The target is the Hpt domain-containing protein from Treponema lecithinolyticum.

Target sequence: MEENISIEFSQALAGLDGDKDLYKTLLDCWFEEKQFDKTVLEKLIAKDGKISAASYVHRMKGAAGALGAQALFKAAQELENILKEKTQGDIAKACEQMDMLYRKTNAALNAIRTNL

Starting nanobody, with both chains numbered sequentially: QVQLVESGGGLVQAGGSLRLSCAASGSISSIYILGWYRQAPGKQRELVAVIIDGEFTYYADSVEGRSTISSDNAKNTVYLQLSSLKPEDTAVYYCNARSHSSGPTFKLYSYWGQGTQVTVSS

Backbone model:
Amino acid sequence: MEENISIEFSQALAGLDGDKDLYKTLLDCWFEEKQFDKTVLEKLIAKDGKISAASYVHRMKGAAGALGAQALFKAAQELENILKEKTQGDIAKACEQMDMLYRKTNAALNAIRTNL
Amino acid sequence: QVQLVESGGGLVQAGGSLRLSCAASGSISSIYILGWYRQAPGKQRELVAVIIDGEFTYYADSVEGRSTISSDNAKNTVYLQLSSLKPEDTAVYYCNARSHSSGPTFKLYSYWGQGTQVTVSS
């Protein structure tokens, strides 16, 4: 279990052909609104079912991956698979892990943002 | 593998408009970042406009308010509408697609078109 989240910045930038302006654009988009809220997810499960909740997680998963937030990407992938019933797991536990990783990821991404 | 073919470039007078098209060899609905770059002689290639995850559009400051990016999933085509063209918009315009391969680690793969020339005369 890691205390701090590292961002795979060099790998993410390589996936953008070294385009730092595009990376900054993805960062700006990420911080323009909250990307994950466990209360929103819980309401989606209750109101609209697991598939709608999986779509919510899926969108954040892609953004996290593109920025190099691999720990958050992997946690989101796990939760998405549980919600789609592709794997068995404890939704509440996975959601709490997502919430913790989201907060740590934001701190790491903000540090990158200030140094761009 | 995704192949991209640009069209719609040409010579236009300042103040005019052009619509660039980029036809993809496969479905664009699965492409994570889809958009346009340009490169003027002696300058670095620069972002013009992108669609991210099929929902969010972003424009470079130099074309903000003068350009619209859009896509047609049925035709697997992305468009860039340029208006109020200026001589400084003269460049080769490149279509770009970035997609995620499946797997436990996120990786984006980038595909580029051959480019289409836009020339804006004063």

All structures here are computed, and every reported shift in binding is a prediction rather than a measurement.

Round 1 makes the changes I33->L in CDR1 and F106->Y in CDR3. I33 rests against target L22 and L26, while F106 covers target G62, G65, A66 and F73 and hydrogen-bonds through its backbone to Q11 and Q70. One would expect this variant to bind far more weakly than the starting design, which remains the baseline. It has no reliable modelled placement, so new contacts cannot be read. Altered branching or an added hydroxyl may spoil a close nonpolar fit.

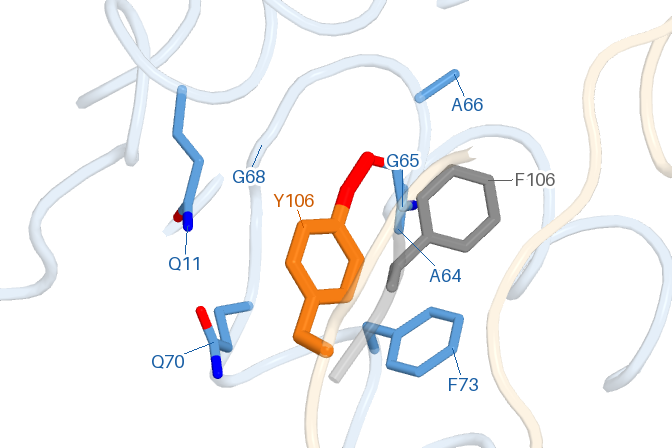
F106->Y near target G65, A66 and F73, with the old side chain gray, the new one orange and target residues blue. Dashes in these pictures mark polar contacts in a single prediction; some don't hold up in repeat predictions, and the text doesn't count them.

Round 2 introduces F56->Y and T57->R in CDR2. F56 leans on target R59, and T57 has no lasting contact. Per the model, binding moves upward, and both changes enter the baseline. Y56 now lies against target C29 and E32, while R57 stays free. Binder I52 reaches target T25 and C29, and binder D53 meets R59, although binder R98 loses its hydrogen bonds to the target backbone. A better seating of CDR2 may explain the gain.

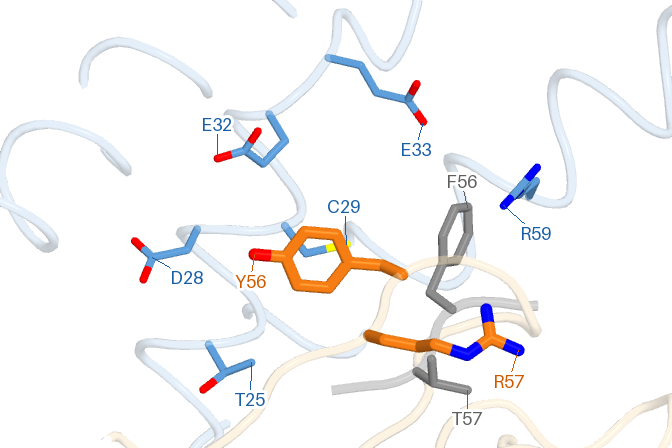
F56->Y and T57->R near target C29, E32 and R59.

Round 3 pairs L108->T with S110->F in CDR3. L108 touches target L16, and S110 hydrogen-bonds to target D17. The prediction is a much worse binder, and the baseline stands. No dependable complex emerges. Phenylalanine cannot replace the serine's bond to the carboxylate, and threonine offers less nonpolar surface than leucine, so either could be responsible.

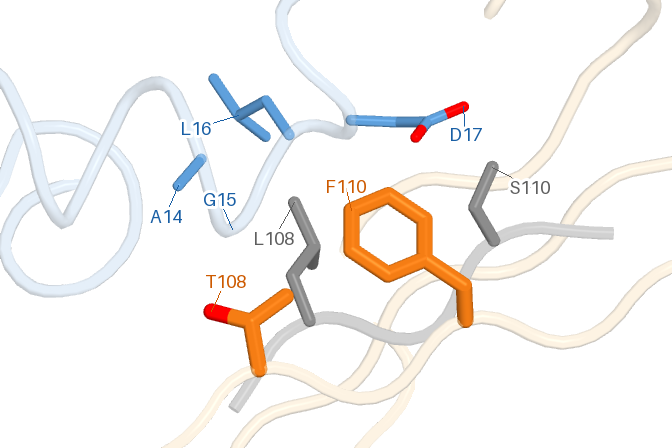
L108->T and S110->F near target G15, L16 and D17.

Round 4 tests I52->V in CDR2 and R98->K in CDR3. I52 contacts target T25, L26 and C29, while R98 lies along target L16 and L22 and forms a salt bridge with D17. The modelled bond with the target is about as strong as in the baseline, and neither change is kept. V52 retains only L26, but K98 reproduces the arginine's contacts, as suits another long, positive side chain. New hydrogen bonds from binder Y32 and F106 may offset the reduced CDR2 contact.

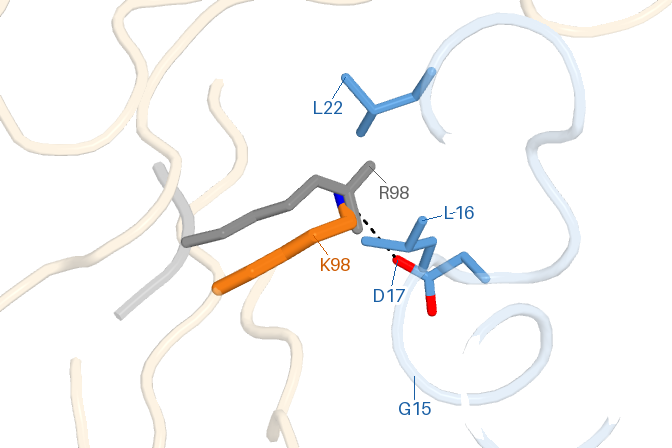
R98->K near target L16, D17 and L22.

Round 5 makes Y32->F in CDR1 and D53->N in CDR2. Y32 sits on target A63 and A66, and D53 forms a salt bridge with target R59. With these in place, the binder appears in the model to roughly match the baseline, which is retained. F32 keeps both alanines and adds target L26. N53 stays against R59, trading the salt bridge for a backbone hydrogen bond. The ring at 32 seems to matter more than its hydroxyl here.

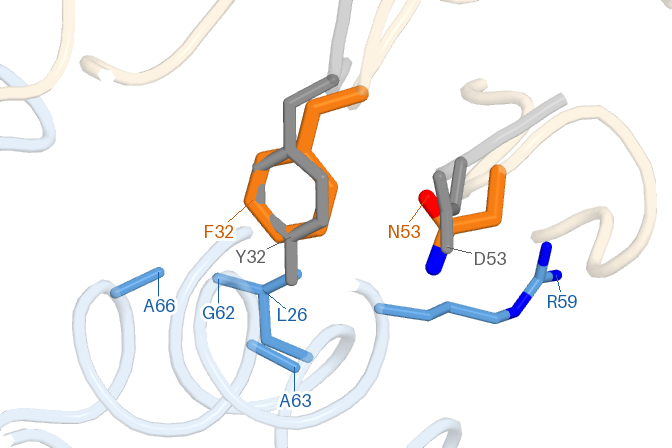
Y32->F and D53->N near target L26, R59, A63 and A66.

Round 6 combines Y58->K in CDR2 with R98->K. Y58 touches target T25, and R98 holds target L16, L22 and D17. The variant is predicted to bind more strongly and becomes the baseline. K58 keeps T25 and adds a salt bridge to target D28, K98 preserves the arginine's contacts, and binder L108 gains target G15. The new charge pair on an acidic stretch of helix is a plausible cause, though neither change is tested alone.

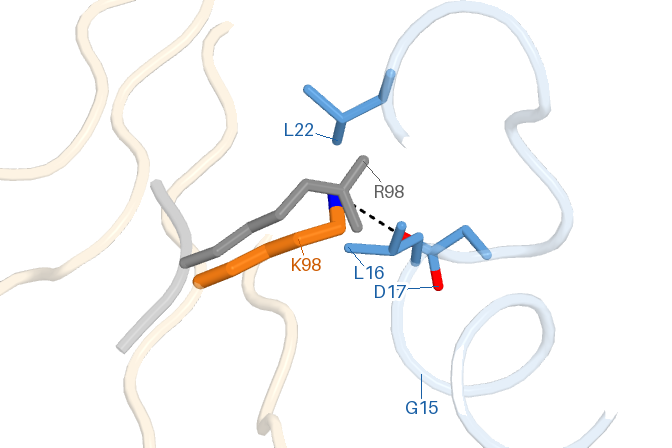
R98->K beside target G15, L16, D17 and L22.

Round 7 tries V50->T in CDR2 and F106->L. V50 grazes target L22 and T25, and F106 covers target G62, G65, A66 and F73. One would expect about equally tight binding, and the baseline stays. T50 only brushes L22. L106 keeps G65 and F73, exchanges G62 and A66 for G68 and Q70, and hydrogen-bonds to Q11 through its backbone. This patch can apparently accept a nonaromatic hydrophobic residue.

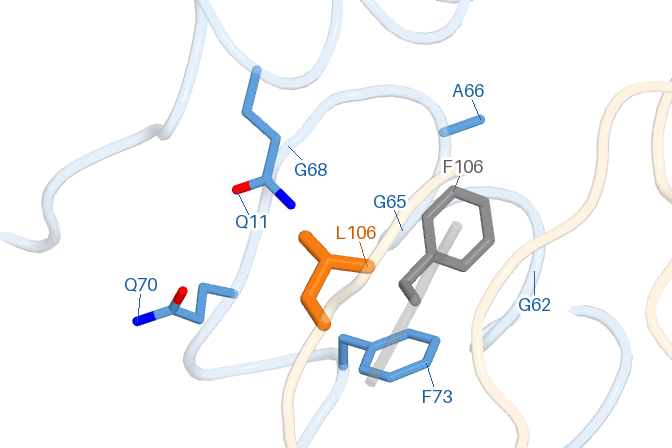
F106->L near target G65, G68, Q70 and F73.

Round 8 introduces E55->I in CDR2 and H100->K in CDR3. E55 forms a salt bridge with target R59, and H100 has no persistent partner. Computed binding moves upward, and both changes are carried forward. I55 lies against R59, K100 hydrogen-bonds to target H58, and binder Y32 gains a hydrogen bond to the backbone of target A63. Isoleucine may suit the arginine's aliphatic stem while binder D53 pairs with its charge, and lysine's reach may add a useful polar link.

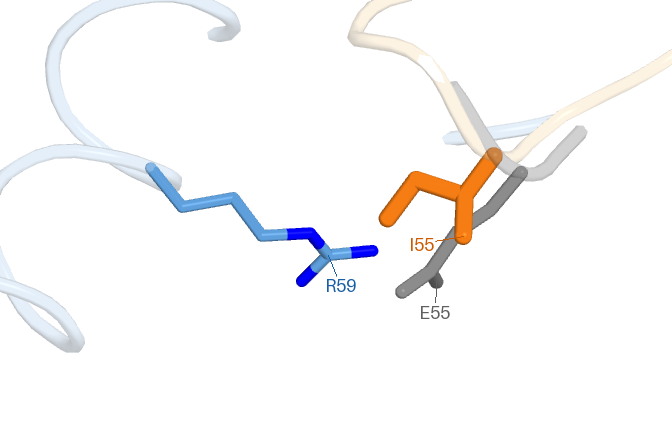
E55->I beside target R59.

Round 9 makes Y32->S and K98->Q. Y32 rests on target G62 and A66 and hydrogen-bonds to the backbone of G62 and A63, while K98 holds target L16, L22 and D17. The model gives a much worse binder, so both changes are dropped. S32 loses steady contact, and Q98 keeps only L16. The links from binder D53 to target R59 and binder K100 to target H58 also disappear. Losing both the ring and the charge probably loosens the wider interface.

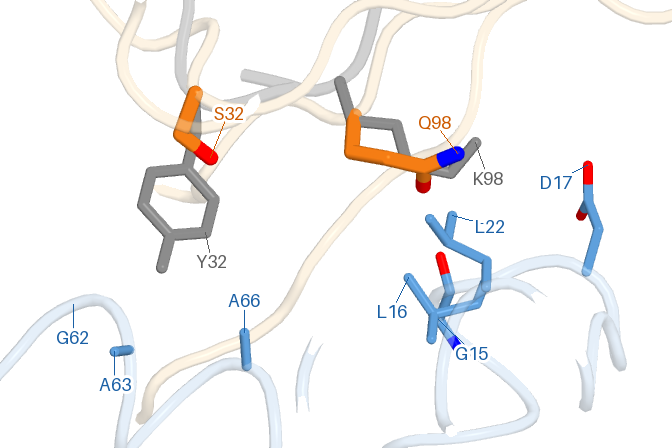
Y32->S and K98->Q near target D17, L22, G62 and A66.

Round 10 pairs Y32->I with F106->D. Both original rings contact target G62 and A66, and F106 extends to G65 and F73. The predicted bond with the target is far weaker than in the baseline, which stands. I32 finds no stable contact, D106 keeps only F73, and binder D53, K58 and K100 each lose a polar link. Isoleucine probably lacks the ring's reach, and a carboxylate is poorly suited to a largely nonpolar surface.

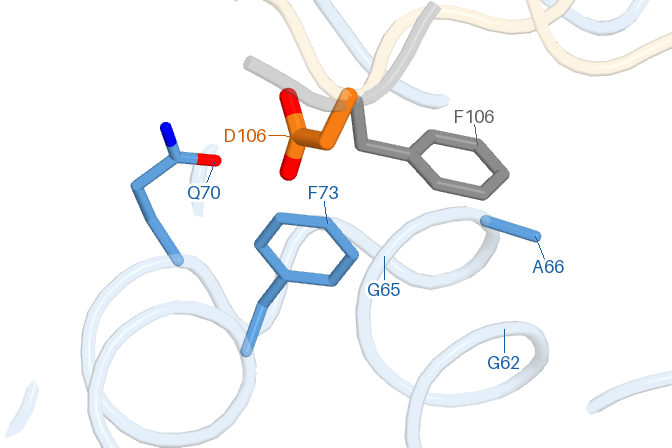
F106->D near target G62, G65, A66 and F73.

Round 11 restores two starting residues through I55->E and K98->R. I55 leans on target R59, and K98 contacts target L16, L22 and D17. The binder appears in the model to underperform the baseline, so I55 and K98 stay. E55 regains its salt bridge, R98 makes the same contacts as lysine, and binder L108 loses target G15. The contacts do not clearly explain the decline, but an extra salt bridge evidently guarantees no gain.

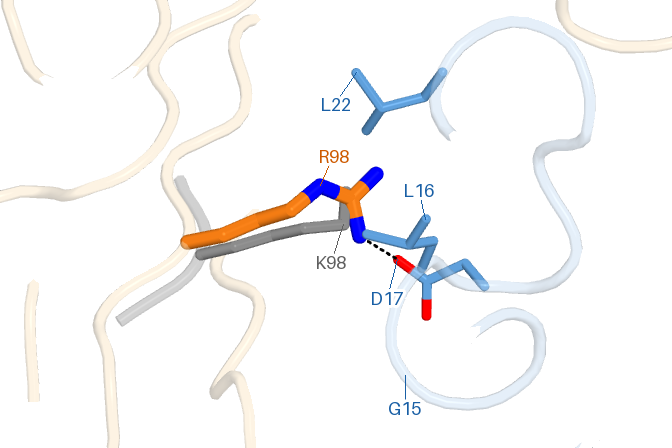
K98->R near target L16, D17 and L22.

Round 12 tests I52->K and, in CDR3, P104->G. I52 sits against target L26, and P104 lightly touches target F73 and Q77. The variant probably binds less strongly, according to the model, and is set aside. K52 contacts L26 and C29, and the G104 backbone hydrogen-bonds to Q77, but binder D53 loses its salt bridge with target R59 and I55 loses its contact there. A positive charge near R59 may unsettle CDR2, or glycine may leave CDR3 too flexible.

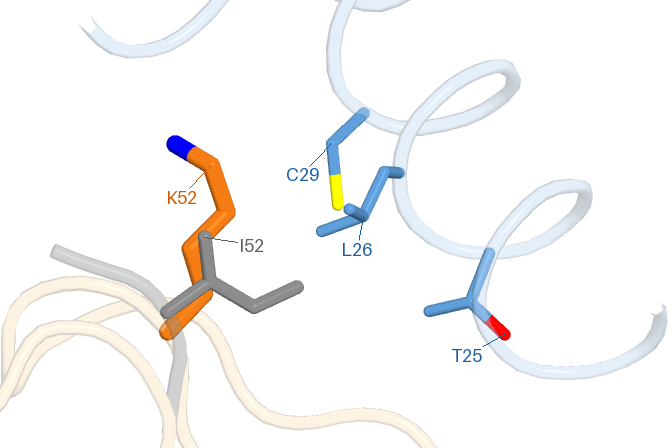
I52->K near target T25, L26 and C29.

Round 13 makes I55->A and L108->K. I55 contacts target R59, and L108 contacts target G15. One would expect much weaker binding, and the baseline is unchanged. A55 no longer holds R59, K108 still meets G15, and binder F106 loses target G62. Alanine is probably too short, and lysine may bring an unpaired charge to the interface.

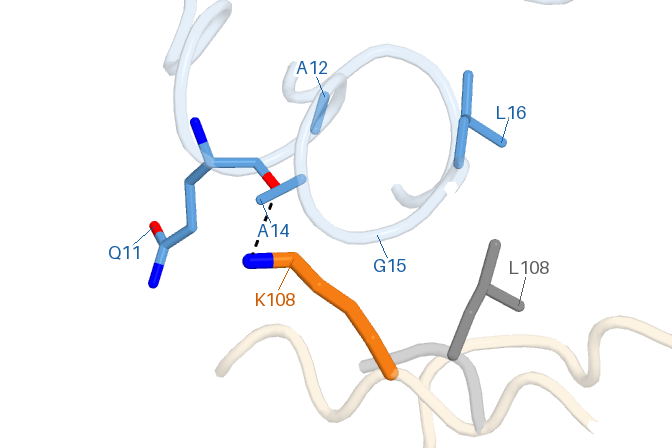
L108->K near target Q11, G15 and L16.

Round 14 changes CDR3 with K100->A and T105->D. K100 hydrogen-bonds to target H58, and T105 skims target F73. Per the model, binding moves downward, and neither change is adopted. A100 has no regular partner, while D105 forms a salt bridge with target K74. That new pair may be too exposed to make up for the lost H58 bond.

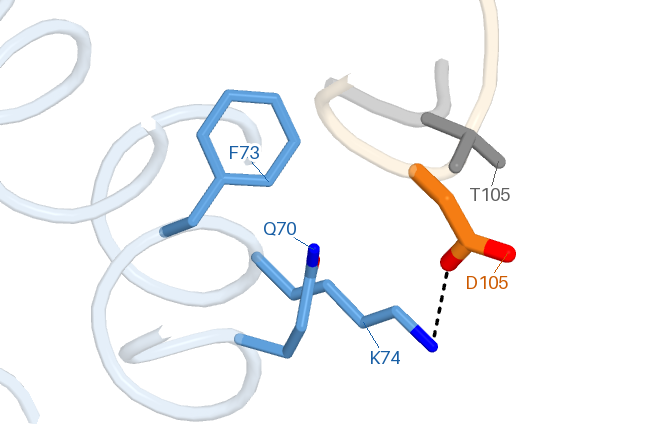
T105->D near target Q70, F73 and K74.

Round 15 introduces G103->N and L108->Q in CDR3. G103 lies at the edge of target Q77, and L108 rests on target G15. The prediction is a far worse binder, and the baseline holds. The nanobody shifts, leaving N103 only brushing F73 and Q108 loosely near G15, G65 and A66. Binder Y37 and V50 lose close contact with target D19 and L22, respectively. The loop may depend on glycine's backbone freedom, leucine's nonpolar bulk or both.

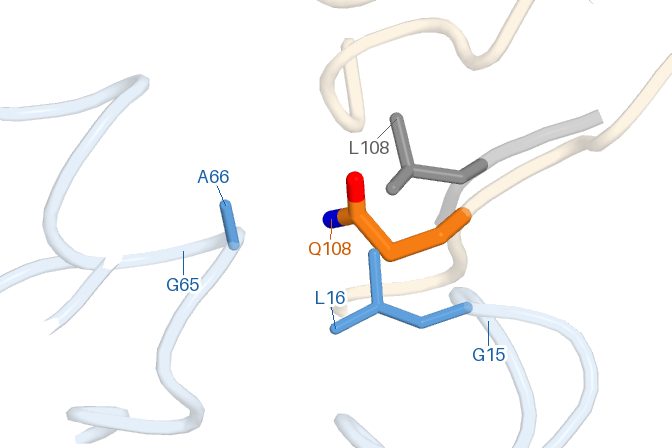
L108->Q near target G15, G65 and A66.

Round 16 pairs F106->M with L108->S. F106 covers target G62, G65, A66 and F73, and L108 touches target G15. The computed bond with the target is weaker than in the baseline, so both changes are discarded. The binder again shifts. M106 keeps G65 and F73 but moves toward E8, Q11, G68 and Q70, while S108 scarcely reaches G15. Since leucine at 106 is tolerated and every variant with a polar residue at 108 declines, L108->S is the likelier cause, though it is not isolated.

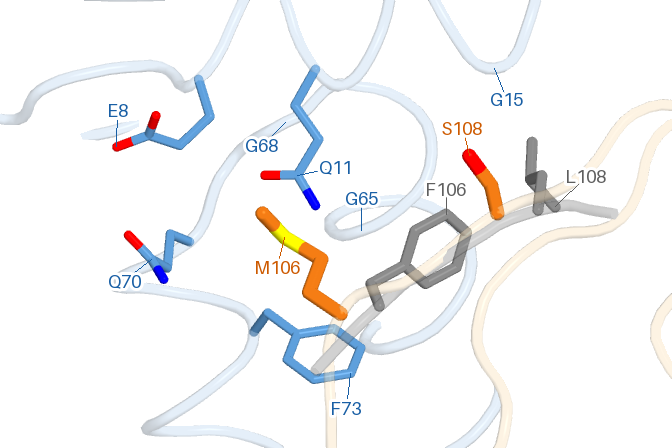
F106->M and L108->S near target Q11, G15, G65 and F73.

The best design overall is that of round 8, carrying E55->I, F56->Y, T57->R, Y58->K, R98->K and H100->K. It has a confidently modelled interface and is predicted to bind far better than the start.

Final sequence: QVQLVESGGGLVQAGGSLRLSCAASGSISSIYILGWYRQAPGKQRELVAVIIDGIYRKYADSVEGRSTISSDNAKNTVYLQLSSLKPEDTAVYYCNAKSKSSGPTFKLYSYWGQGTQVTVSS

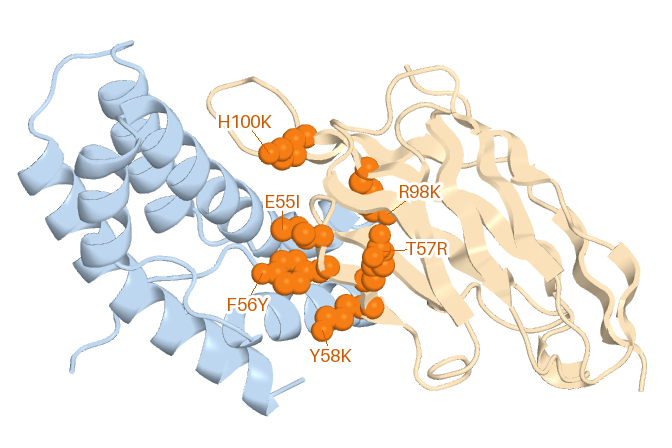
The whole final complex, with the target pale blue, the binder pale orange and side chains that differ from the start as orange spheres.

For this target, the predictions favor nonpolar contact bordered by well-placed polar links, with the caution that every change is tested in a pair. The target surface around G62, A66 and F73 prefers an aromatic ring at binder 32 and phenylalanine or leucine at 106. Binder I33, L47, V50 and I52 cover target L22 and L26, and leucine at 108 suits target G15.

Target D17 favors a long positive side chain at binder 98 and a small hydrogen-bond donor at 110, while framework Y37 bonds to target D19. The acidic stretch from target D28 to E33 suits binder Y56 and K58, which in the final model pair with E33 and E32, respectively. Target R59 is served by binder I55 alongside D53, and target H58 by binder K100.

The predictions argue against removing the ring at binder 32, the charge at 98 or the side-chain length at 55 and 100. They also disfavor polar residues at 108, charges at 52 or 106, and a bulky ring at 110. Even the conservative-looking pair I33->L and F106->Y fares poorly in the model.